A phenylalanine on a helix near the N-terminus, with a valine and a methionine one turn along, marks this site on a phage tail tape measure protein from Bacilli. The target sequence, possibly a single domain, is: MLAKASGDDFNTVMKNSTSILEQYGLKVESTEGTLKNTQRVTDSLTYVANATSAGFSDMGTAMEYVGPVAHGLNISLEQTASAIGLMSNNGIEGEKAGTALRGMLTRLLKPSKQNVEGFDALGISFRAFQKGSLTLPDLLDKIKKNTEDLTDSQRTALIAQAFGTEAQTGVNILVNQGADALRNLTNETKNADGYTHKLAKTMNETAASKC

The starting design is a helical minibinder of 94 residues: DDDDDDDDEFAEAILENLEVAYDNADSFEDYLIAVAIIFFVAFFTGAIPPTEEDFDELAEYVVEVAPELNFSEEEQEELKDAIYEVFAFQEAFD

Predicted structure:
Amino acid sequence: MLAKASGDDFNTVMKNSTSILEQYGLKVESTEGTLKNTQRVTDSLTYVANATSAGFSDMGTAMEYVGPVAHGLNISLEQTASAIGLMSNNGIEGEKAGTALRGMLTRLLKPSKQNVEGFDALGISFRAFQKGSLTLPDLLDKIKKNTEDLTDSQRTALIAQAFGTEAQTGVNILVNQGADALRNLTNETKNADGYTHKLAKTMNETAASKC
Amino acid sequence: DDDDDDDDEFAEAILENLEVAYDNADSFEDYLIAVAIIFFVAFFTGAIPPTEEDFDELAEYVVEVAPELNFSEEEQEELKDAIYEVFAFQEAFD
Repeated sequence: MLAKASGDDFNTVMKNSTSILEQYGLKVESTEGTLKNTQRVTDSLTYVANATSAGFSDMGTAMEYVGPVAHGLNISLEQTASAIGLMSNNGIEGEKAGTALRGMLTRLLKPSKQNVEGFDALGISFRAFQKGSLTLPDLLDKIKKNTEDLTDSQRTALIAQAFGTEAQTGVNILVNQGADALRNLTNETKNADGYTHKLAKTMNETAASKC
Repeated sequence: DDDDDDDDEFAEAILENLEVAYDNADSFEDYLIAVAIIFFVAFFTGAIPPTEEDFDELAEYVVEVAPELNFSEEEQEELKDAIYEVFAFQEAFD
């Protein structure tokens, strides 16, 4: 629950939630099912925004931009939000974090020859990633391990070759944050079910005691 | 920041979203689902806590003042039911 919402905040949440619901296939034929999925979306965005430097609005915008690629690669809503949030902790604002993550995933989905050469140099298999046998945190672990002895310029060049210059800064940030940071935030975000609802209930009880 | 009173700003935002939902819905059922999402987000973002009386007032408001809508009595009841599903959904998480 936002501390104090405006009409602009309402419109932003409406736009982001409906777009994310559609992108992840969560707008179903029943009202109850769609409400459960809407709560899942809003809880995930709110939890990550509170746990990181990401703003709620920027998180929603980034999720909307990344959603189709992430969903196509079987990356959960919660892991996508967590990756965006971790990028934001290091100065990439929400929309730019979304752009970086989308660029990273797009290259893993449909790499050029140069991208594949970069993946080989980094010791990662884009095919294993596409199949789901290499998760996003696992990929970060491999990149970190295989670049630990490189200079900063060498690491930057390989990451730029593998993922493109657009995604380079975001990928570096995720690698530096570490795979465990992403795993932990993802698990915390998945366990946030009801977080926003419980907070709203507490505020409701407080507001009800006013004149 | 907005000094037009947050309630007025929320009412206008809700009405705007109801109009967009009506314009974009492919069927009455699609509209019902969109209404439920709108009310859930209003609960999620609203500063005023909902009560059953608040939901009654909102349900009557949507039926009475929703712009350009000419719903039958049956459709009006279905809209009220969808709004009450949001209220029941919110109560289940208490």

All structures and binding effects are computed, and none is measured. Initially, binder helices 1 and 2 surround target Phe10, helix 2 continues across target Met14, Leu35 and Thr42, and helix 4 reaches target Gln39 and His197. Each mutant carries swaps in the binder and is compared with the template, the best design so far.

Glu9→Gln + Phe43→Leu + Gln90→Leu is strongly disfavored by the calculation. In the template, Glu9 hydrogen-bonds to the backbone of target Gly7, Gln90 makes a backbone hydrogen bond to target His197, and Phe43 only grazes the target. The mutant cannot be placed reliably, so the cause is unresolved.

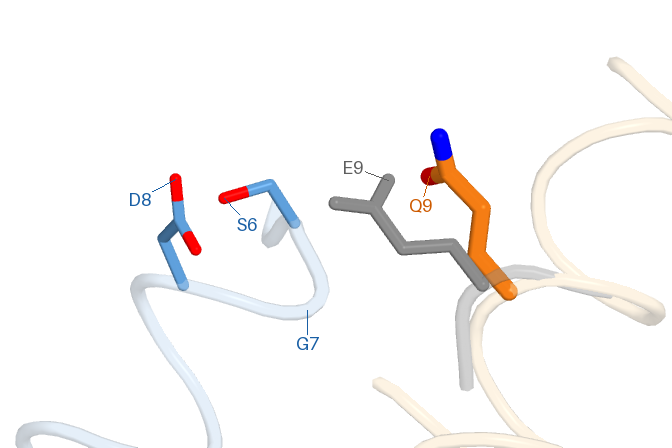
Glu9→Gln overlaid on the template pose near target Ser6, Gly7 and Asp8, with the old side chain gray, the new one orange and target residues blue. In every panel, a dashed line is a polar contact in that particular model; the discussion ignores those that don't recur across predictions.

Glu9→Ala + Val86→Thr + Phe93→Gln is predicted to bind much worse. Two swaps put polar groups where helix 4 rests on target Leu35, Gln39 and His197, but without a dependable pose their role is uncertain.

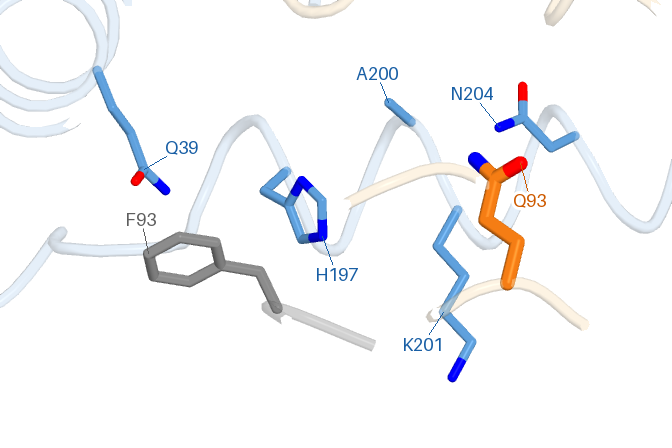
Phe93→Gln overlaid on the template pose near target Gln39, His197 and Lys201.

With Ala13→His + Glu16→His + Ala42→Trp, the modelled interface deteriorates sharply. Both alanines lie against target Phe10, where large rings may not fit, although no credible pose emerges to confirm this.

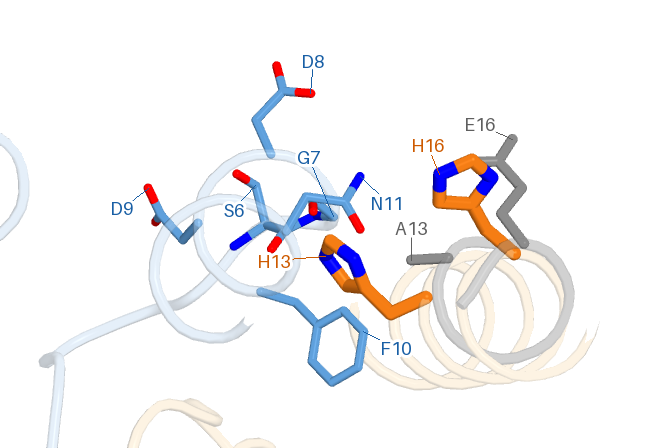
Ala13→His + Glu16→His overlaid on the template pose near target Phe10 and Asn11.

Glu29→Lys + Ile37→Phe + Phe89→Arg is predicted to be very harmful. It enlarges the side chain on target Met14 and Thr34 and puts a charge beside target Leu35 and Lys36. Either could disrupt packing, but the binder's position is again uncertain.

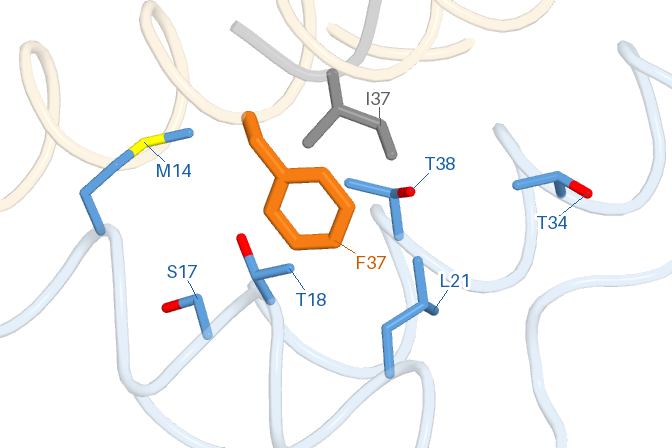
Ile37→Phe near target Met14, Thr18 and Thr34.

For Phe44→Tyr + Gln90→Val, the modelled interaction gets much stronger, and the mutant becomes the template. Tyr44, on helix 2, still touches target Thr42 and Thr196 but leaves Val13 and Phe56, while Val90 gives up the hydrogen bond to target His197. A hydroxyl may suit these polar surroundings, though the contacts alone do not explain the gain.

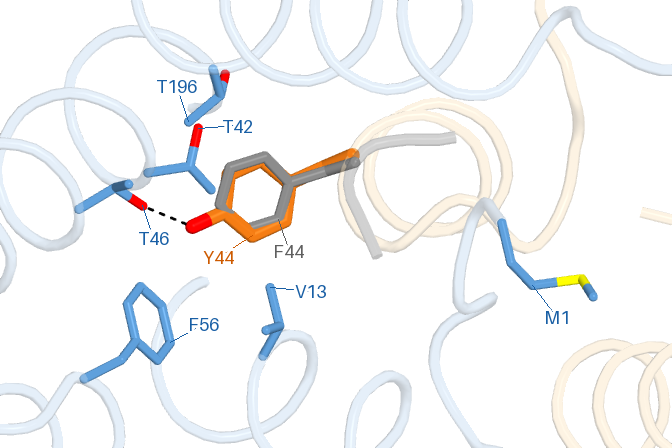
Phe44→Tyr near target Val13, Thr42, Phe56 and Thr196.

Ile33→Gln + Ala47→Phe + Pro50→Asp is favored by the calculation and is carried forward. On helix 2, Gln33 adds hydrogen bonds to target Thr34 and the Val28 backbone, which isoleucine's side chain cannot make. Two previously idle loop positions also engage: Phe47 lies against target Lys4, Asp9, Phe10 and Val13, and Asp50 forms a salt bridge with target Lys201. Any of the three could contribute.

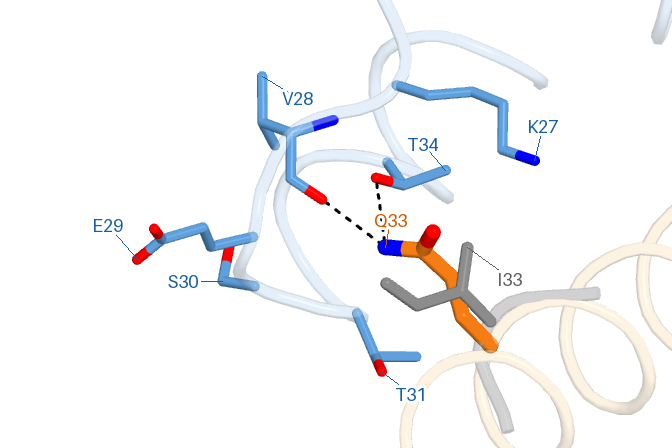
Ile33→Gln near target Val28, Thr31 and Thr34.

Tyr31→Phe + Ile38→Ala + Phe40→Thr is predicted to bind far worse. Ala38 still reaches target Met14, but Thr40 keeps only target Thr38, losing Leu35 and Gln39. Binder Tyr44 and Val90 also lose contacts with target His197. Position 31 has no steady contact, so any effect there is probably indirect.

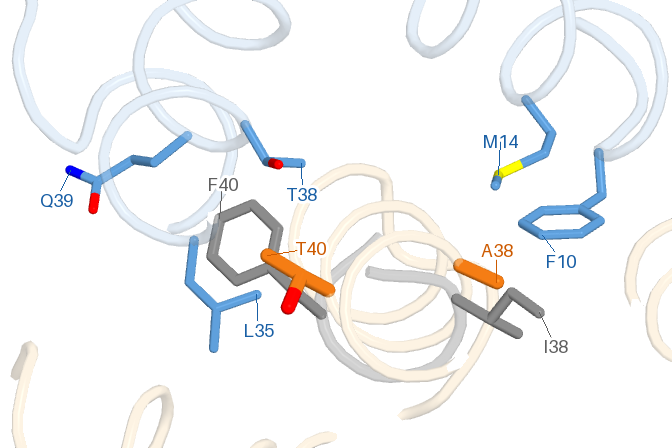
Phe40→Thr + Ile38→Ala near target Met14, Leu35, Thr38 and Gln39.

Leu15→Val + Glu29→Lys + Phe93→Gln is predicted to be harmless, but brings no gain, and the template stays. Gln93 loses the ring's packing on target Gln39, Asp193 and Gly194, while binder Lys29 gains a salt bridge with target Glu29. These changes may offset each other.

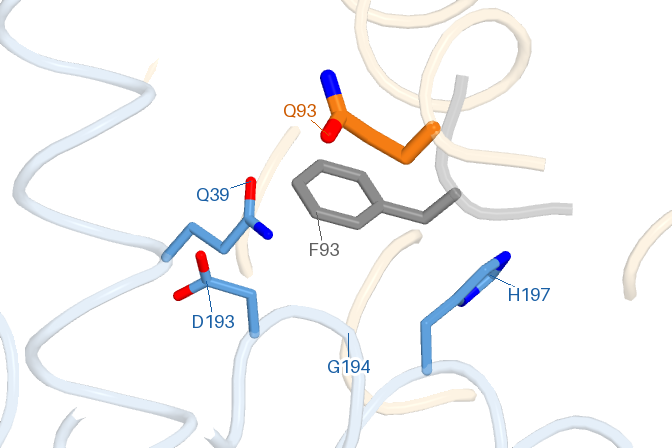
Phe93→Gln near target Gln39, Asp193 and Gly194.

The modelled interaction gets weaker with Gln33→Asn + Gly46→Leu + Phe89→Arg. Asn33 still forms hydrogen bonds, and Arg89 trades packing on target Lys36 for a hydrogen bond to Gln39. Leu46 reaches target Phe10 and Val13, but binder Tyr44 loses target Thr42 and Thr196, suggesting that the bulkier loop displaces it.

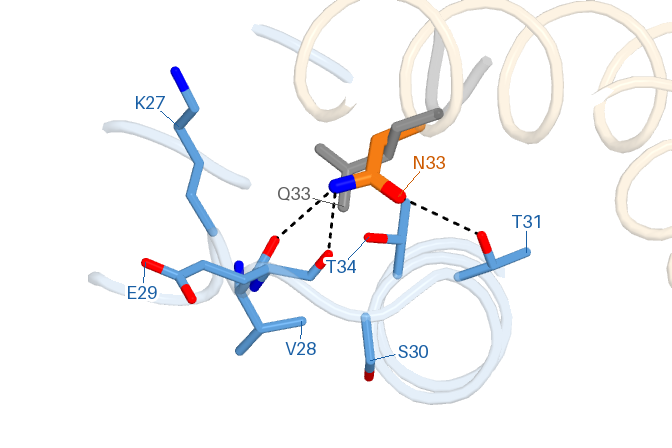
Gln33→Asn near target Val28, Glu29, Thr31 and Thr34.

Ala36→Met + Ala42→Gly + Asp94→Phe is disfavored by the calculation. Met36 gains packing on target Thr31, but Gly42 scarcely reaches target Phe10. The C-terminal Phe94 lies against target His197 and Lys201 without the aspartate's hydrogen bond and salt bridge, a plausible cost.

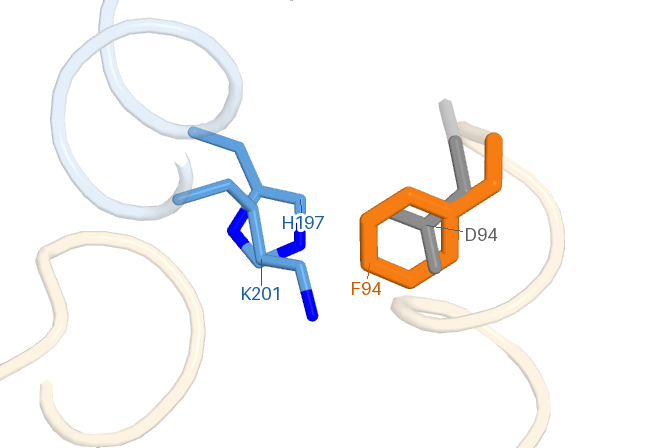
Asp94→Phe near target His197 and Lys201.

Glu16→Ile + Gln33→Leu + Asp94→Thr is predicted to bind worse. Leu33 touches target Thr31 and Thr34 but forfeits the glutamine's hydrogen bonds, and Thr94 only brushes target His197 and Lys201. Polar pairing is thus lost at both ends of the site, which may account for the decline.

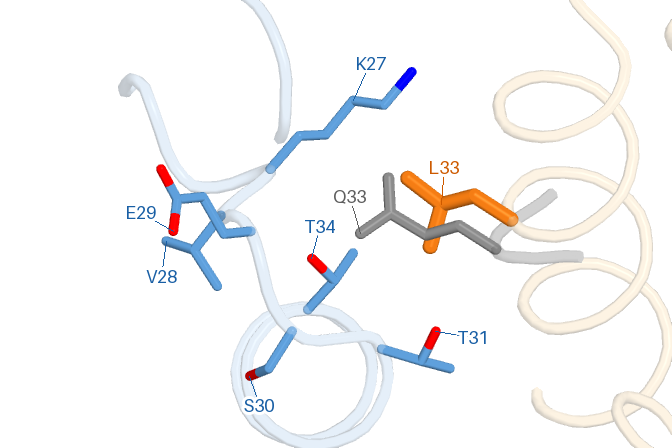
Gln33→Leu near target Val28, Thr31 and Thr34.

With Asp6→Glu + Ile14→Val + Ala36→Leu, the modelled interface improves, giving a new template. Leu36 settles on target Thr31, which alanine hardly reached, Val14 stays on target Phe10, and Glu6 makes no steady contact. Binder Asn17 gains target Phe10, and binder Ile37 gains target Met14 and Thr18, suggesting closer seating of both helices.

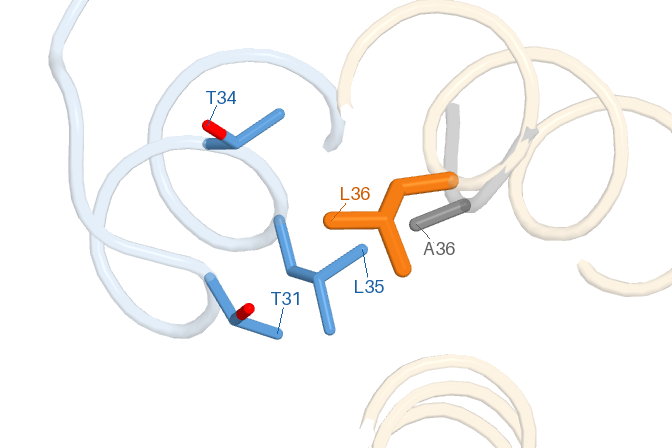
Ala36→Leu near target Thr31, Thr34 and Leu35.

Glu19→Arg + Val41→Ile is predicted to be harmful. Position 19 stays clear of the target, while Ile41 keeps target Phe10, Val13 and Met14 and adds Thr38. Binder Ile37 and Ala42, however, lose target Thr18 and Phe10 respectively, so the extra carbon may wedge the surfaces apart.

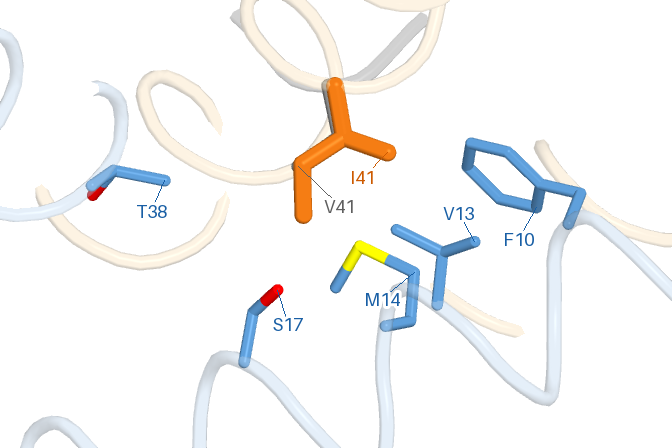
Val41→Ile near target Phe10, Val13, Met14 and Thr38.

Ile38→Ala + Ala82→His leaves the modelled interaction about the same and is not retained. Alanine preserves the contact with target Met14, so bulk seems unnecessary at 38. His82 adds a hydrogen bond to target Thr31, with no net gain.

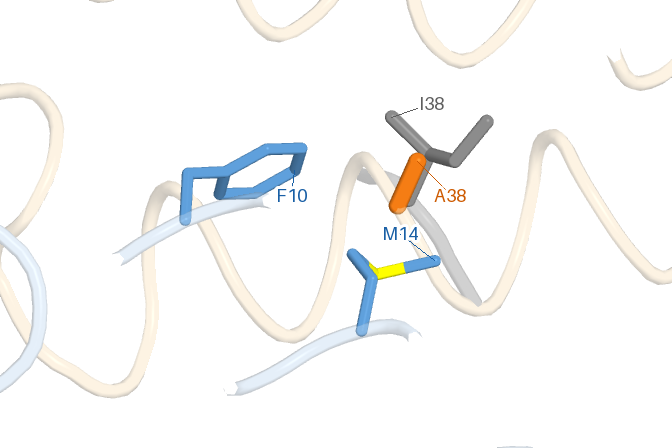
Ile38→Ala near target Phe10 and Met14.

Phe47→Trp + Phe89→Lys + Phe93→Leu makes the modelled interaction much weaker. Trp47 loses the phenylalanine's hold on target Asp9, Phe10 and Val13, perhaps because it is too large. On helix 4, Lys89 keeps only target Leu35, and Leu93 just skims target Gln39 and His197. All three aromatic contacts erode together.

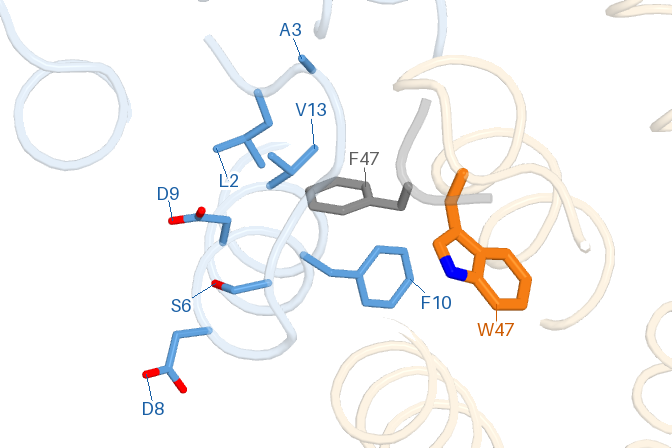
Phe47→Trp near target Asp9, Phe10 and Val13.

The modelled interface deteriorates with Leu36→His + Tyr44→Asn + Asp94→Ala. In this template, Tyr44 spans target Gln39, Thr42, Asp43, Thr196 and His197, with hydrogen bonds to Asp43, Gly194 and His197. Asn44 still forms hydrogen bonds but covers much less surface. His36 stays on target Thr31, while Ala94 loses its target partners. Both the ring and the charge may be missed.

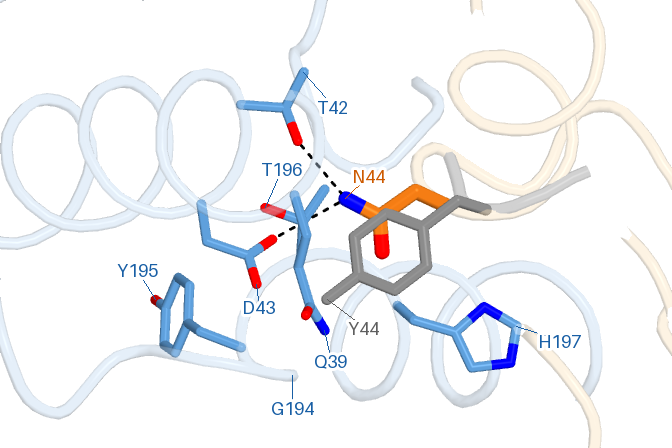
Tyr44→Asn near target Thr42, Asp43, Thr196 and His197.

Ile38→Ala + Phe40→Thr + Lys80→Leu is predicted to bind about as well as the template, which is kept. Thr40 again loses target Leu35 and Gln39, and Leu80 makes no steady contact. The swaps at 38 and 40 therefore need not be damaging. Their earlier failure may reflect Tyr31→Phe or the different template.

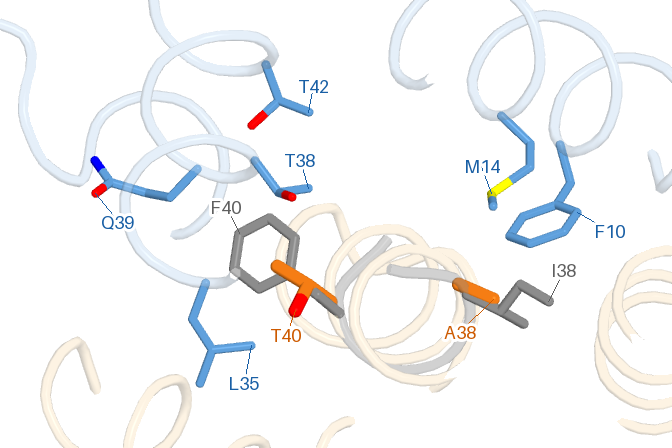
Phe40→Thr + Ile38→Ala near target Met14, Leu35, Thr38 and Thr42.

Phe10→Tyr + Gly46→Ala + Asp94→Pro is heavily disfavored by the calculation. Binder Tyr10 gains target Lys4 and Phe10, but binder Phe47 loses target Asp9, Phe10 and Val13, possibly through crowding or a loop reshaped by the loss of glycine. Pro94 keeps only a backbone hydrogen bond to target Lys201.

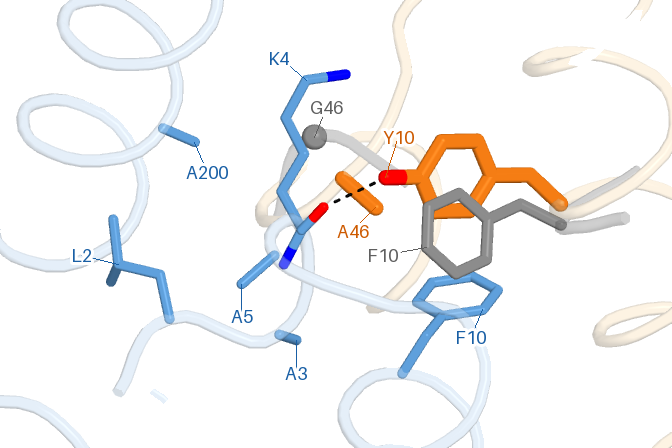
Phe10→Tyr + Gly46→Ala near target Lys4, Phe10 and Ala200.

The best design carries Asp6→Glu + Ile14→Val + Ile33→Gln + Ala36→Leu + Phe44→Tyr + Ala47→Phe + Pro50→Asp + Gln90→Val. It is predicted to bind far better than the start, with a confidently modelled interface: DDDDDEDDEFAEAVLENLEVAYDNADSFEDYLQAVLIIFFVAFYTGFIPDTEEDFDELAEYVVEVAPELNFSEEEQEELKDAIYEVFAFVEAFD

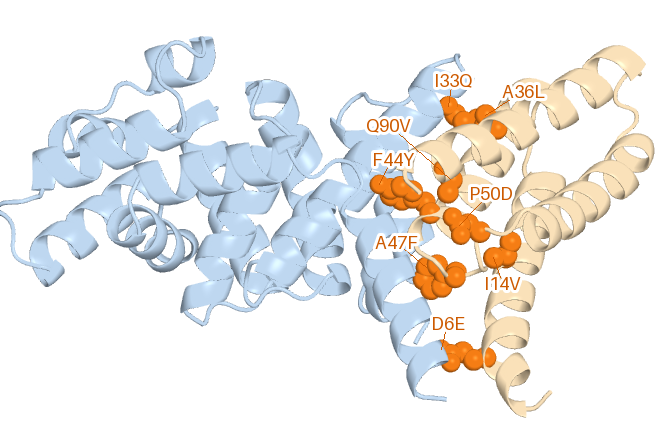
The final complex, with the target pale blue, the binder pale orange and side chains that differ from the start as orange spheres.

The predictions favor a closely fitted hydrophobic center with polar anchors at its edges, although every swap is assessed in combination. Around target Phe10, Val13 and Met14, they favor compact nonpolar side chains at binder positions 13, 14, 37, 41 and 42, capped by Phe47 after a flexible Gly46. Binder Tyr44 supplies both a ring and hydrogen bonding between target Asp43 and His197, and binder Phe89 covers target Leu35, Lys36 and Gln39. At one edge, binder Gln33 bonds to the backbone of target Val28 while Leu36 rests on target Thr31. At the other, binder Asp50 and Asp94 pair with target His197 and Lys201. Binder positions 38, 40 and 93 tolerate smaller side chains in some combinations. The changes to avoid, on these predictions, are extra bulk around target Phe10, loss of binder Gly46, a positive charge at binder position 89 and removal of the acidic side chain at 94.